Mutating a minibinder against ribosomal protein S18-alanine N-acetyltransferase

The surface covered by the binder ran across several strands of the target, took in the adjoining loops and reached onto a helix. It carried many acidic side chains, interspersed with aromatic ones. The target was ribosomal protein S18-alanine N-acetyltransferase from Vagococcus, and the binder was a 64-residue minibinder. Every structure described here was a prediction, and every judgment about binding was drawn from those predictions without any measurement.

Target sequence: MVKEIDTNKLGEAFYQISATSFDQGSPWSKEQFISFFNQEHHIHVIAERDNEIAGFLLLSFCYEDSEIELIATSSEYQRSGVGQELMLKGLELLKENEVTRLLLEVRESNEKAQLFYKKIGFKELGRRKKYYHKPQEDALIWHLDL

Starting binder sequence: MIEITGIRIDDDRVIMKVNGEYVTIDLEGLSEKTKRKIQKAAFELKRELKGPPDFQAPFKSPDE

Backbone model:
Amino acid sequence: MVKEIDTNKLGEAFYQISATSFDQGSPWSKEQFISFFNQEHHIHVIAERDNEIAGFLLLSFCYEDSEIELIATSSEYQRSGVGQELMLKGLELLKENEVTRLLLEVRESNEKAQLFYKKIGFKELGRRKKYYHKPQEDALIWHLDL
Amino acid sequence: MIEITGIRIDDDRVIMKVNGEYVTIDLEGLSEKTKRKIQKAAFELKRELKGPPDFQAPFKSPDE
Repeated sequence: MVKEIDTNKLGEAFYQISATSFDQGSPWSKEQFISFFNQEHHIHVIAERDNEIAGFLLLSFCYEDSEIELIATSSEYQRSGVGQELMLKGLELLKENEVTRLLLEVRESNEKAQLFYKKIGFKELGRRKKYYHKPQEDALIWHLDL
Repeated sequence: MIEITGIRIDDDRVIMKVNGEYVTIDLEGLSEKTKRKIQKAAFELKRELKGPPDFQAPFKSPDE
């Protein structure tokens, strides 16, 4: 009971942040966020400001490999170090789980995100052509050795 | 035509949504080496199937 209530509240919070952080609304439903919390080898990280959730990072891993499933920061707390806080915490948790590699995909046109990931230490590894839709666009594949 | 719209990797199984239906690959009884190979392959496939707004979202297993 208590655990269900907490995950419902957390799922709603992540949904609301996602609904206003992505141009086309939340990529996941509230139910999908809640399902994430119940899956093995899945890590969620939160950052708070003013006693509110200001952002989140969702990670999955499989043995030594991992990927970023979703990262979002509240529009209210942009440019306040939330993204970097999330990543540093996430990297520590991945290391505790013996993960040695983190991968992500990013739109070729998303220069702001690419600069952020480069600052963290990610390096470009490759490309997936026509990976994204609406609009159609290549993805860059970036990685970080832990 | 086979369409995979979701992959979930548990310790002893891989669950996929194939043409809207759940398909479970039971890993119990397999060697740890074989489990690792299957789970890592499924992880790579899950990455290849992702993409906004169409990227795979988490889903409940059929027994949840």

In the starting model, the binder's first helix, from R36 to K50, lay along target residues S60 to E69. Binder residues R8, D10 and D11 met the target loop containing Q39, E40 and H41. Near the end of the binder chain, the loop residues A57, P58 and F59 covered target W28, Q32, S35, F36 and Q39. Each design was made from, and compared with, the best one up to that point, called the incumbent.

The first design carried D10E and was predicted to be tolerated, with no gain. In its binder loop, D10 had sat close to the like-charged target E40. The longer glutamate rested against E40 while keeping the negative charge, so the local chemistry changed little. The starting design remained the incumbent.

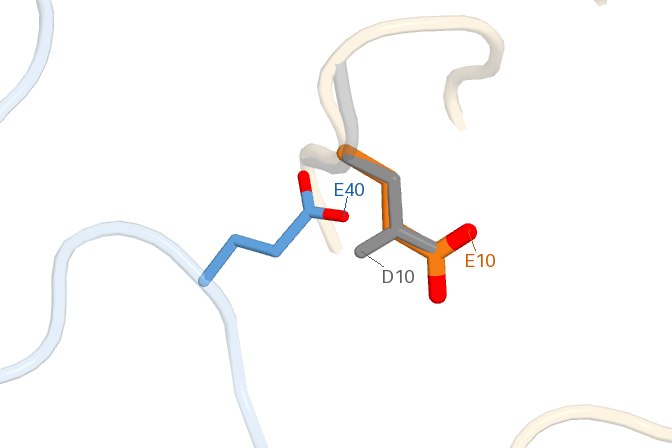
D10E beside target E40, with the old side chain in gray, the new one in orange and the target residue in blue. Here and below, any dashes link polar atoms that lie close in one sampled model; the text counts only contacts that most of the models share.

K46R, in the binder helix, left predicted binding about the same. The lysine had formed a salt bridge with target E69, and the arginine bridged both E67 and E69. Its broad guanidinium group could span neighboring carboxylates, but the added pairing brought no evident benefit, and the mutation was not kept.

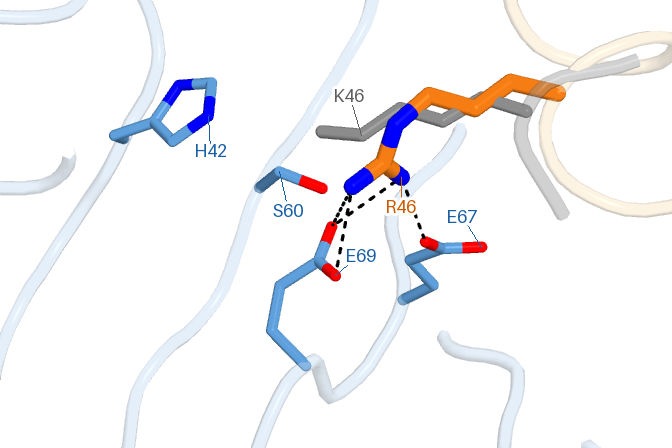
K46R with target H42, S60, E67 and E69.

The opposite exchange at the next helix position, R47K, was neither favored nor disfavored by the calculation. R47 had lain against target E67 and L103 and formed salt bridges with E67 and E105, close to the like-charged R128. Lysine still touched E67 and made a backbone hydrogen bond with R128, but gave up the salt bridges. Binder F43 also lost contact with target E67, and binder K46 its bridge to target E69. Less crowding of positive charges may have offset these losses. The incumbent kept R47.

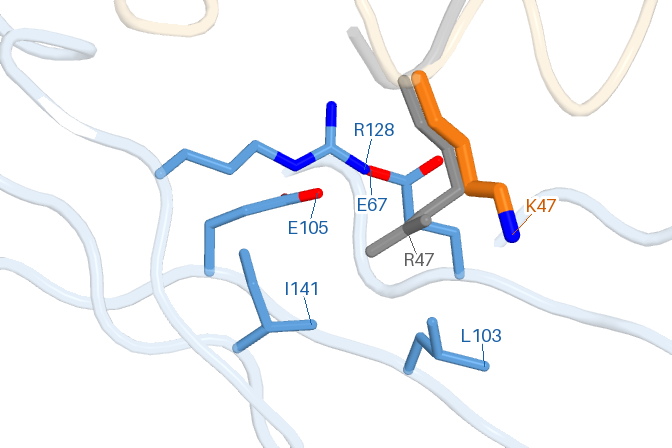
R47K among target E67, L103, E105, R128 and I141.

With E48L, the design was expected to bind about as well as the incumbent. This helix glutamate had only grazed target R128 and Y131, and leucine only grazed R128, while binder F43 lost its contact with target E67. The position seemed too peripheral for a hydrophobic side chain to bury much surface, and the mutation was dropped.

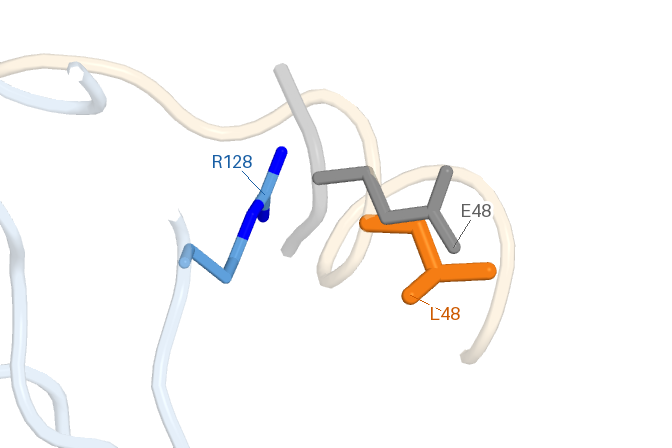
E48L next to target R128.

The combination I7F/K50R/D54K was predicted to bind worse. Binder K50 had formed salt bridges with target E67 and E69. Arginine paired with E67 and E105 instead, keeping the backbone hydrogen bond to target Y131 but no longer resting against it. Binder I7 in the first strand and D54 in the terminal loop had made no consistent contact, and their replacements only brushed the target, F7 at Q39 and K54 at P27, W28 and L70. The binder shifted, and its R8 gained a hydrogen bond to the backbone of target N38, but its R47 lost both salt bridges and its A57 left target W28. Those losses may have mattered, though no single mutation could be blamed. None was retained.

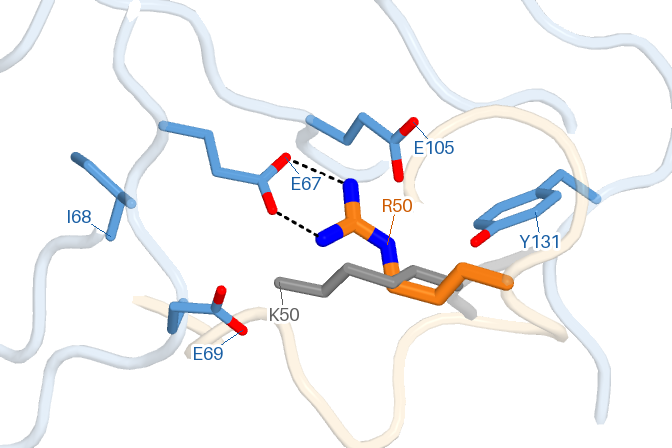
K50R with target E67, I68, E69, E105 and Y131.

The calculation disfavored D11E/P53I/F55V, a set of binder loop mutations. D11 had sat against target E40, with a backbone hydrogen bond to it and a hydrogen bond to target H41, whereas the longer glutamate merely grazed E40. Binder positions 53 and 55, previously without steady partners, now both touched target P27, and V55 also reached L70. The binder moved and picked up contacts with target N38, H42 and R107, while its A57 left target W28 and Q32 and its P58 left W28. The new hydrophobic contacts apparently did not make up for what was displaced, and the design was set aside.

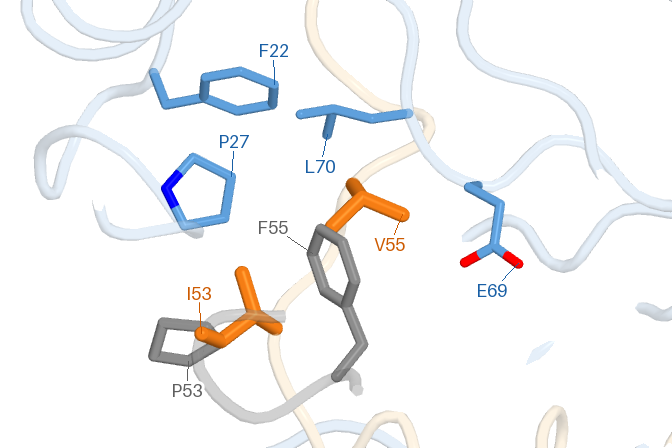
F55V and P53I near target F22, P27, E69 and L70, with the old binder superimposed on the new pose.

A57K was predicted to make little difference. The alanine in the binder's terminal loop had touched target W28 and Q32, and lysine kept only Q32. This suggested that the contact between this position and W28 was dispensable. The incumbent was unchanged.

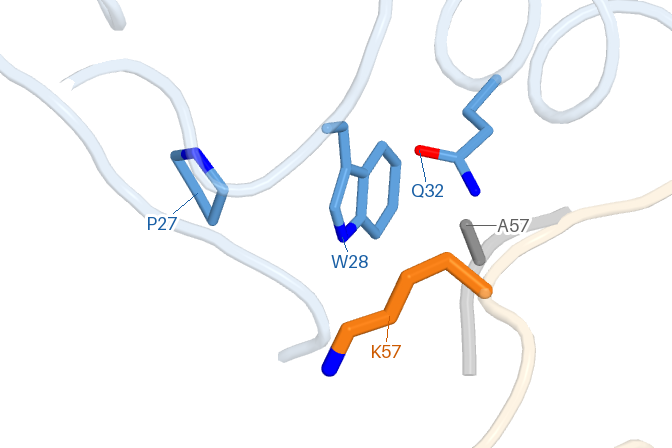
A57K beside target P27, W28 and Q32.

The design with D11E/K40T/F43K was expected to be a far weaker binder. It could not be placed on the target with confidence, so only the old contacts offered an explanation. Binder F43 had nestled against target S60, F61, C62, D65, S66 and E67, and binder K40 had lain on Y63 with salt bridges to E64 and D65. Replacing the ring with a flexible, charged chain, removing the charge at position 40 and altering the D11 link to target E40 and H41 could each have contributed. The design was discarded.

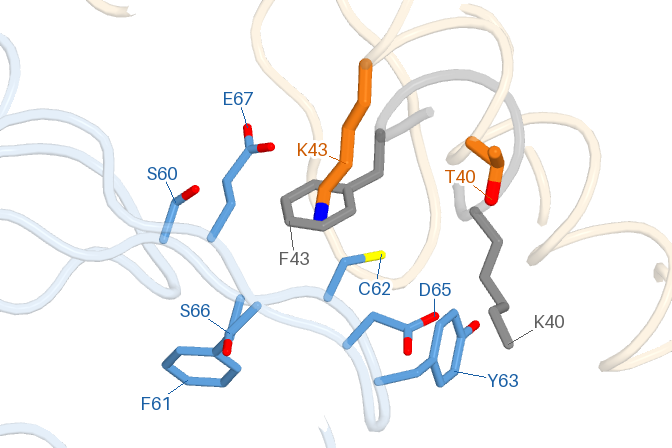
F43K and K40T with target S60, F61, C62, Y63, D65, S66 and E67.

K40E/F43R/Q56S was predicted to be severely damaging, and again no reliable placement emerged. Glutamate at binder position 40 put a negative charge where lysine had paired with target E64 and D65, and arginine replaced the closely fitted F43 ring. Binder Q56 had lacked a steady partner. Charge repulsion and lost aromatic packing were plausible causes, but they could not be separated, and the starting design stayed in place.

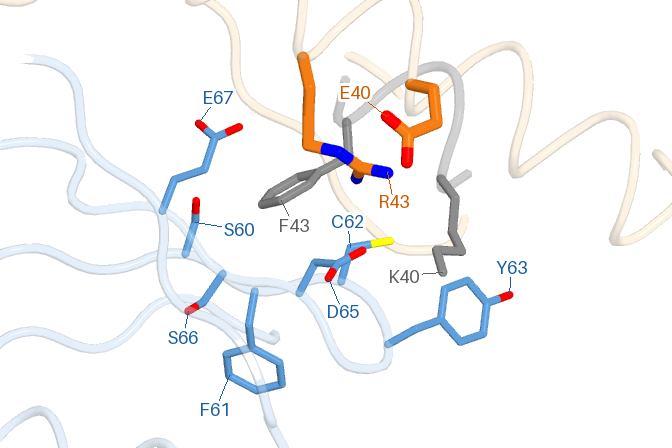
F43R and K40E with target S60, F61, C62, Y63, D65, S66 and E67.

On its own, D10K was predicted to bind worse. Reversing the charge beside target E40 might have been expected to create a salt bridge, yet the lysine hardly touched E40. The binder shifted, its D11 lost the hydrogen bond to target H41, and its A57 came away from W28 and Q32, although its P58 gained target I71. Since glutamate had been tolerated here, an acidic residue may have helped to position the binder loop. D10 was kept.

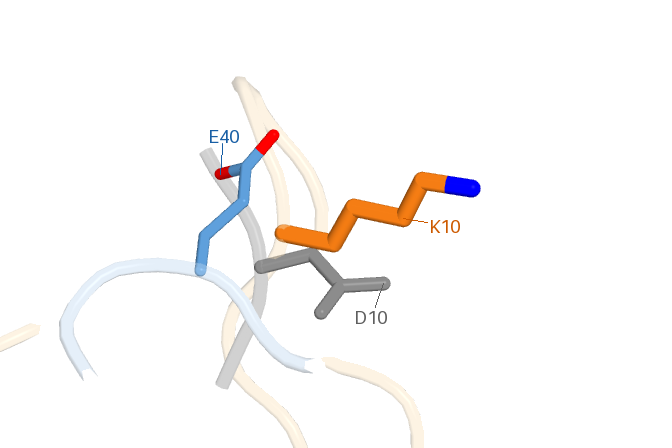
D10K beside target E40.

I9F/R36K/A57T gave a design that was expected to be a weaker binder. In the binder helix, K36 preserved the arginine's contact with target Y63 and its salt bridge to E64. In the strand, I9 had skimmed target E40, whereas the larger F9 lay against C62. The binder moved, so that T57 made only glancing contact with target N110 and Y117, in place of the alanine's W28 and Q32, and binder P58 lost target F36. Displacement of the terminal loop was a possible cause, and none of these mutations went forward.

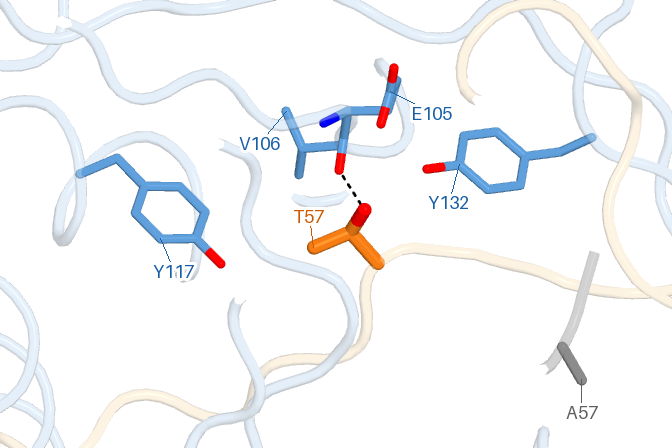
A57T with target E105, V106, Y117 and Y132, with the old binder overlaid on the new pose.

F43Y was predicted to be tolerated, without improving on the incumbent. Tyrosine stayed against target S60, F61, C62 and D65, and added hydrogen bonds to the S60 side chain and the backbone of S60 and E67. It no longer packed against S66 and E67, and binder K46 lost its salt bridge to target E69. The site appeared to accept either aromatic ring, perhaps because the new hydrogen bonds only repaid the cost of burying a hydroxyl. F43 was retained.

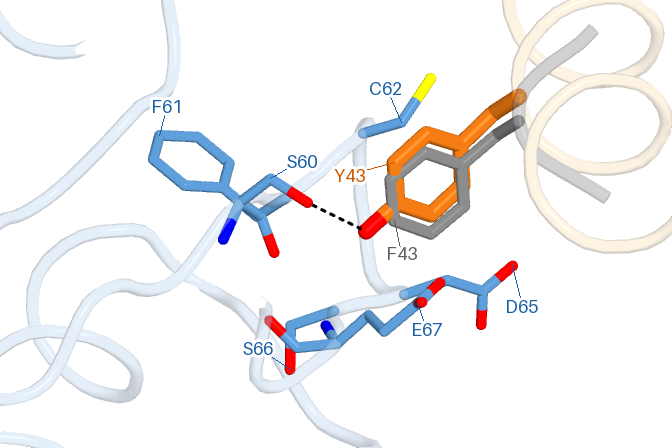
F43Y against target S60, F61, C62, D65, S66 and E67.

P52Q, in the loop after the binder helix, was predicted to be advantageous. Proline had only brushed target H133, and glutamine only brushed Y131 and H133, so direct contacts explained little. Elsewhere, binder E44 gained a salt bridge to target R128 and binder P53 settled against H133, while binder R47 lost its bridge to E67 and binder A57 its packing against W28 and Q32. Removing proline's backbone constraint may have let the loop sit more comfortably. This design became the incumbent.

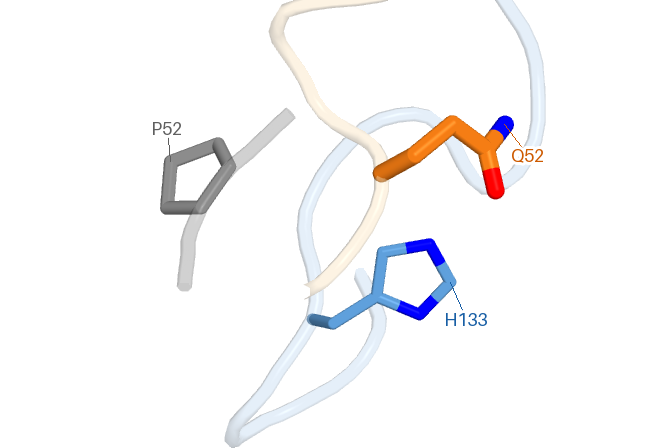
P52Q near target H133, with the old binder superimposed on the new pose.

Added to P52Q, the mutations Q39K/K46Y/S61A were favored by the calculation. Binder K39 kept the glutamine's hydrogen bond and packing with target Y63, while adding positive charge near an acidic loop. Binder K46 had bridged target E67 and E69 in the incumbent, and tyrosine instead lay against E69 and hydrogen bonded to it. Binder position 61 had no steady contact before or after. Nearby, binder K50 gained packing against target E67 and a salt bridge to E105, whereas binder E44 lost its bridge to R128 and came near the like-charged D65. A better fit of the helix along the acidic strand was one possible reason, but no mutation was tested alone. All three were carried into the new incumbent.

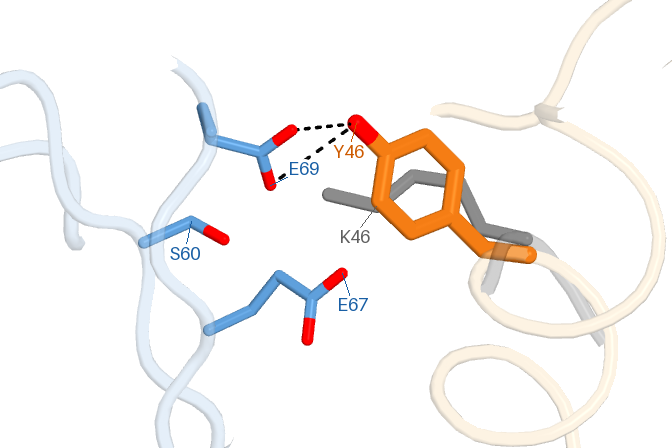
K46Y with target S60, E67 and E69.

On that background, D10R was predicted to bind far worse. Like the earlier lysine, arginine scarcely touched target E40. The binder shifted, and its D11 lost both its packing and its backbone hydrogen bond with E40. New contacts from binder I9, P53 and F59 to target C62, P27 and I71, respectively, evidently did not compensate. This supported the inference that a positive residue at position 10 unsettled the neighboring D11, and the mutation was rejected.

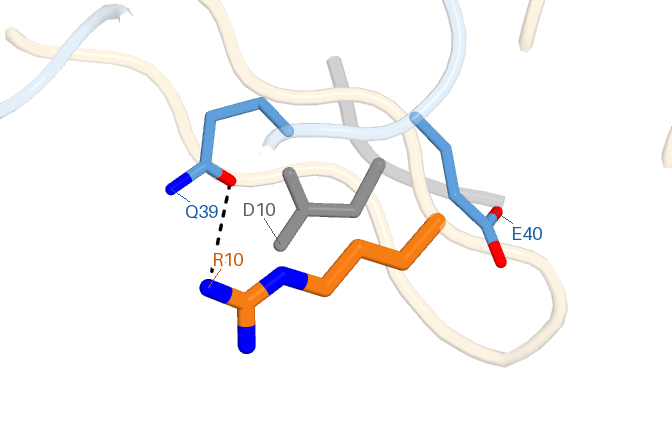
D10R beside target Q39 and E40.

F43R/K50Y/Q56R was strongly disfavored by the calculation, which yielded no trustworthy arrangement of the complex. In the incumbent, binder F43 had rested on target C62, D65, S66 and E67, and binder K50 had bridged E67, E69 and E105, while binder Q56 had no regular partner. Losing both the ring and the lysine's charge could have undermined the helix contacts, although a contribution from position 56 could not be excluded. The incumbent stood.

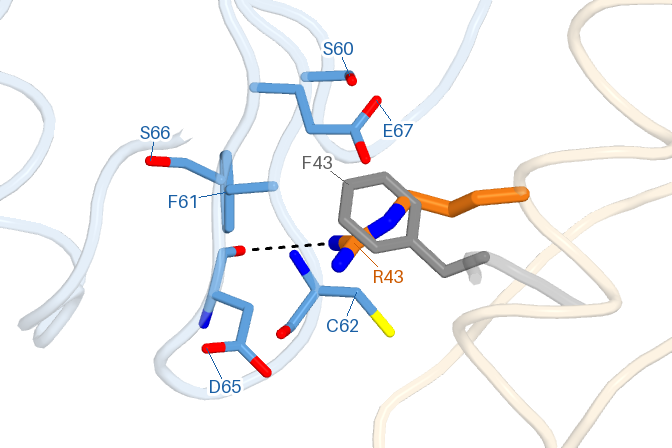
F43R with target S60, F61, C62, D65, S66 and E67.

The design carrying Q56L was expected to be a much weaker binder. Neither glutamine nor leucine at this loop position made steady contact with the target, so local contacts did not explain the result. Far along the chain, binder D11 lost its hold on target E40 and H41, while binder R47 and E48 gained backbone hydrogen bonds to target R128 and binder Q52 met Y132. An indirect effect on loop shape was possible. Q56 was kept, and the result added doubt about the causes in the earlier combinations that had changed it.

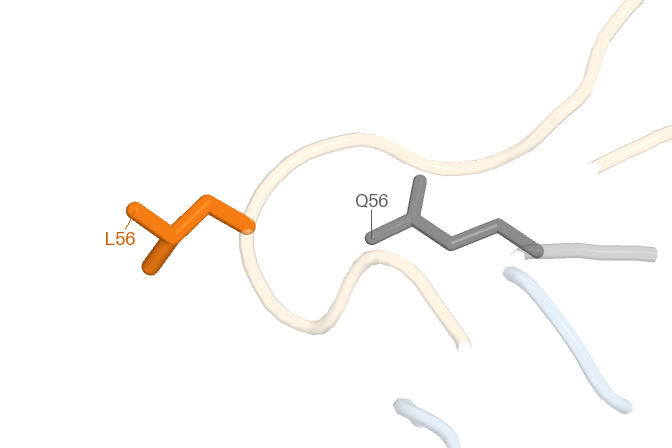
Q56L with the old binder overlaid on the new pose and no target residue near enough to be drawn.

The best design overall was Q39K/K46Y/P52Q/S61A. It was predicted to bind far better than the starting design, and its interface was modelled with confidence.

Final binder sequence: MIEITGIRIDDDRVIMKVNGEYVTIDLEGLSEKTKRKIKKAAFELYRELKGQPDFQAPFKAPDE

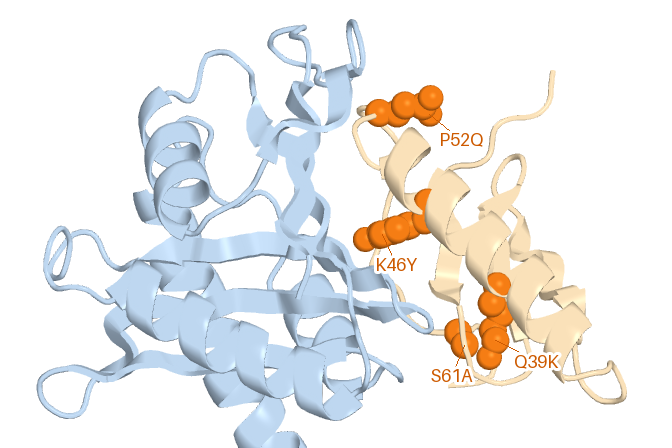
The whole final complex, with the target in pale blue, the binder in pale orange and the side chains that differ from the start as orange spheres.

Taken together, the predictions favored a binder helix presenting positive side chains around an aromatic center. Binder R36 and K40 paired with target E64, K40 also with D65, and both joined binder K39 against target Y63. Binder R47 and K50 served the acidic cluster of target E67, E69 and E105, with lysine also tolerated at 47. Between these groups, position 43 suited phenylalanine or tyrosine. Position 46 accepted lysine or arginine as a partner for target E69, and held tyrosine in the best combination. Outside the helix, the calculation favored an acidic residue at binder position 10 and glutamine at 52 and 56, and the best design kept D11 against target E40 and H41 and P58 against target W28, Q32, S35 and F36.

The clearest changes to avoid, according to the predictions, were a positive residue at binder position 10 and leucine at 56, each of which was tested alone. Every design with lysine or arginine at 43, or without the positive charge at 40 or 50, was also strongly disfavored, though always in combination with other mutations. The favored designs kept the D11 loop, the helix and P58 seated together, and new hydrophobic contacts that came with a displaced binder brought no predicted advantage.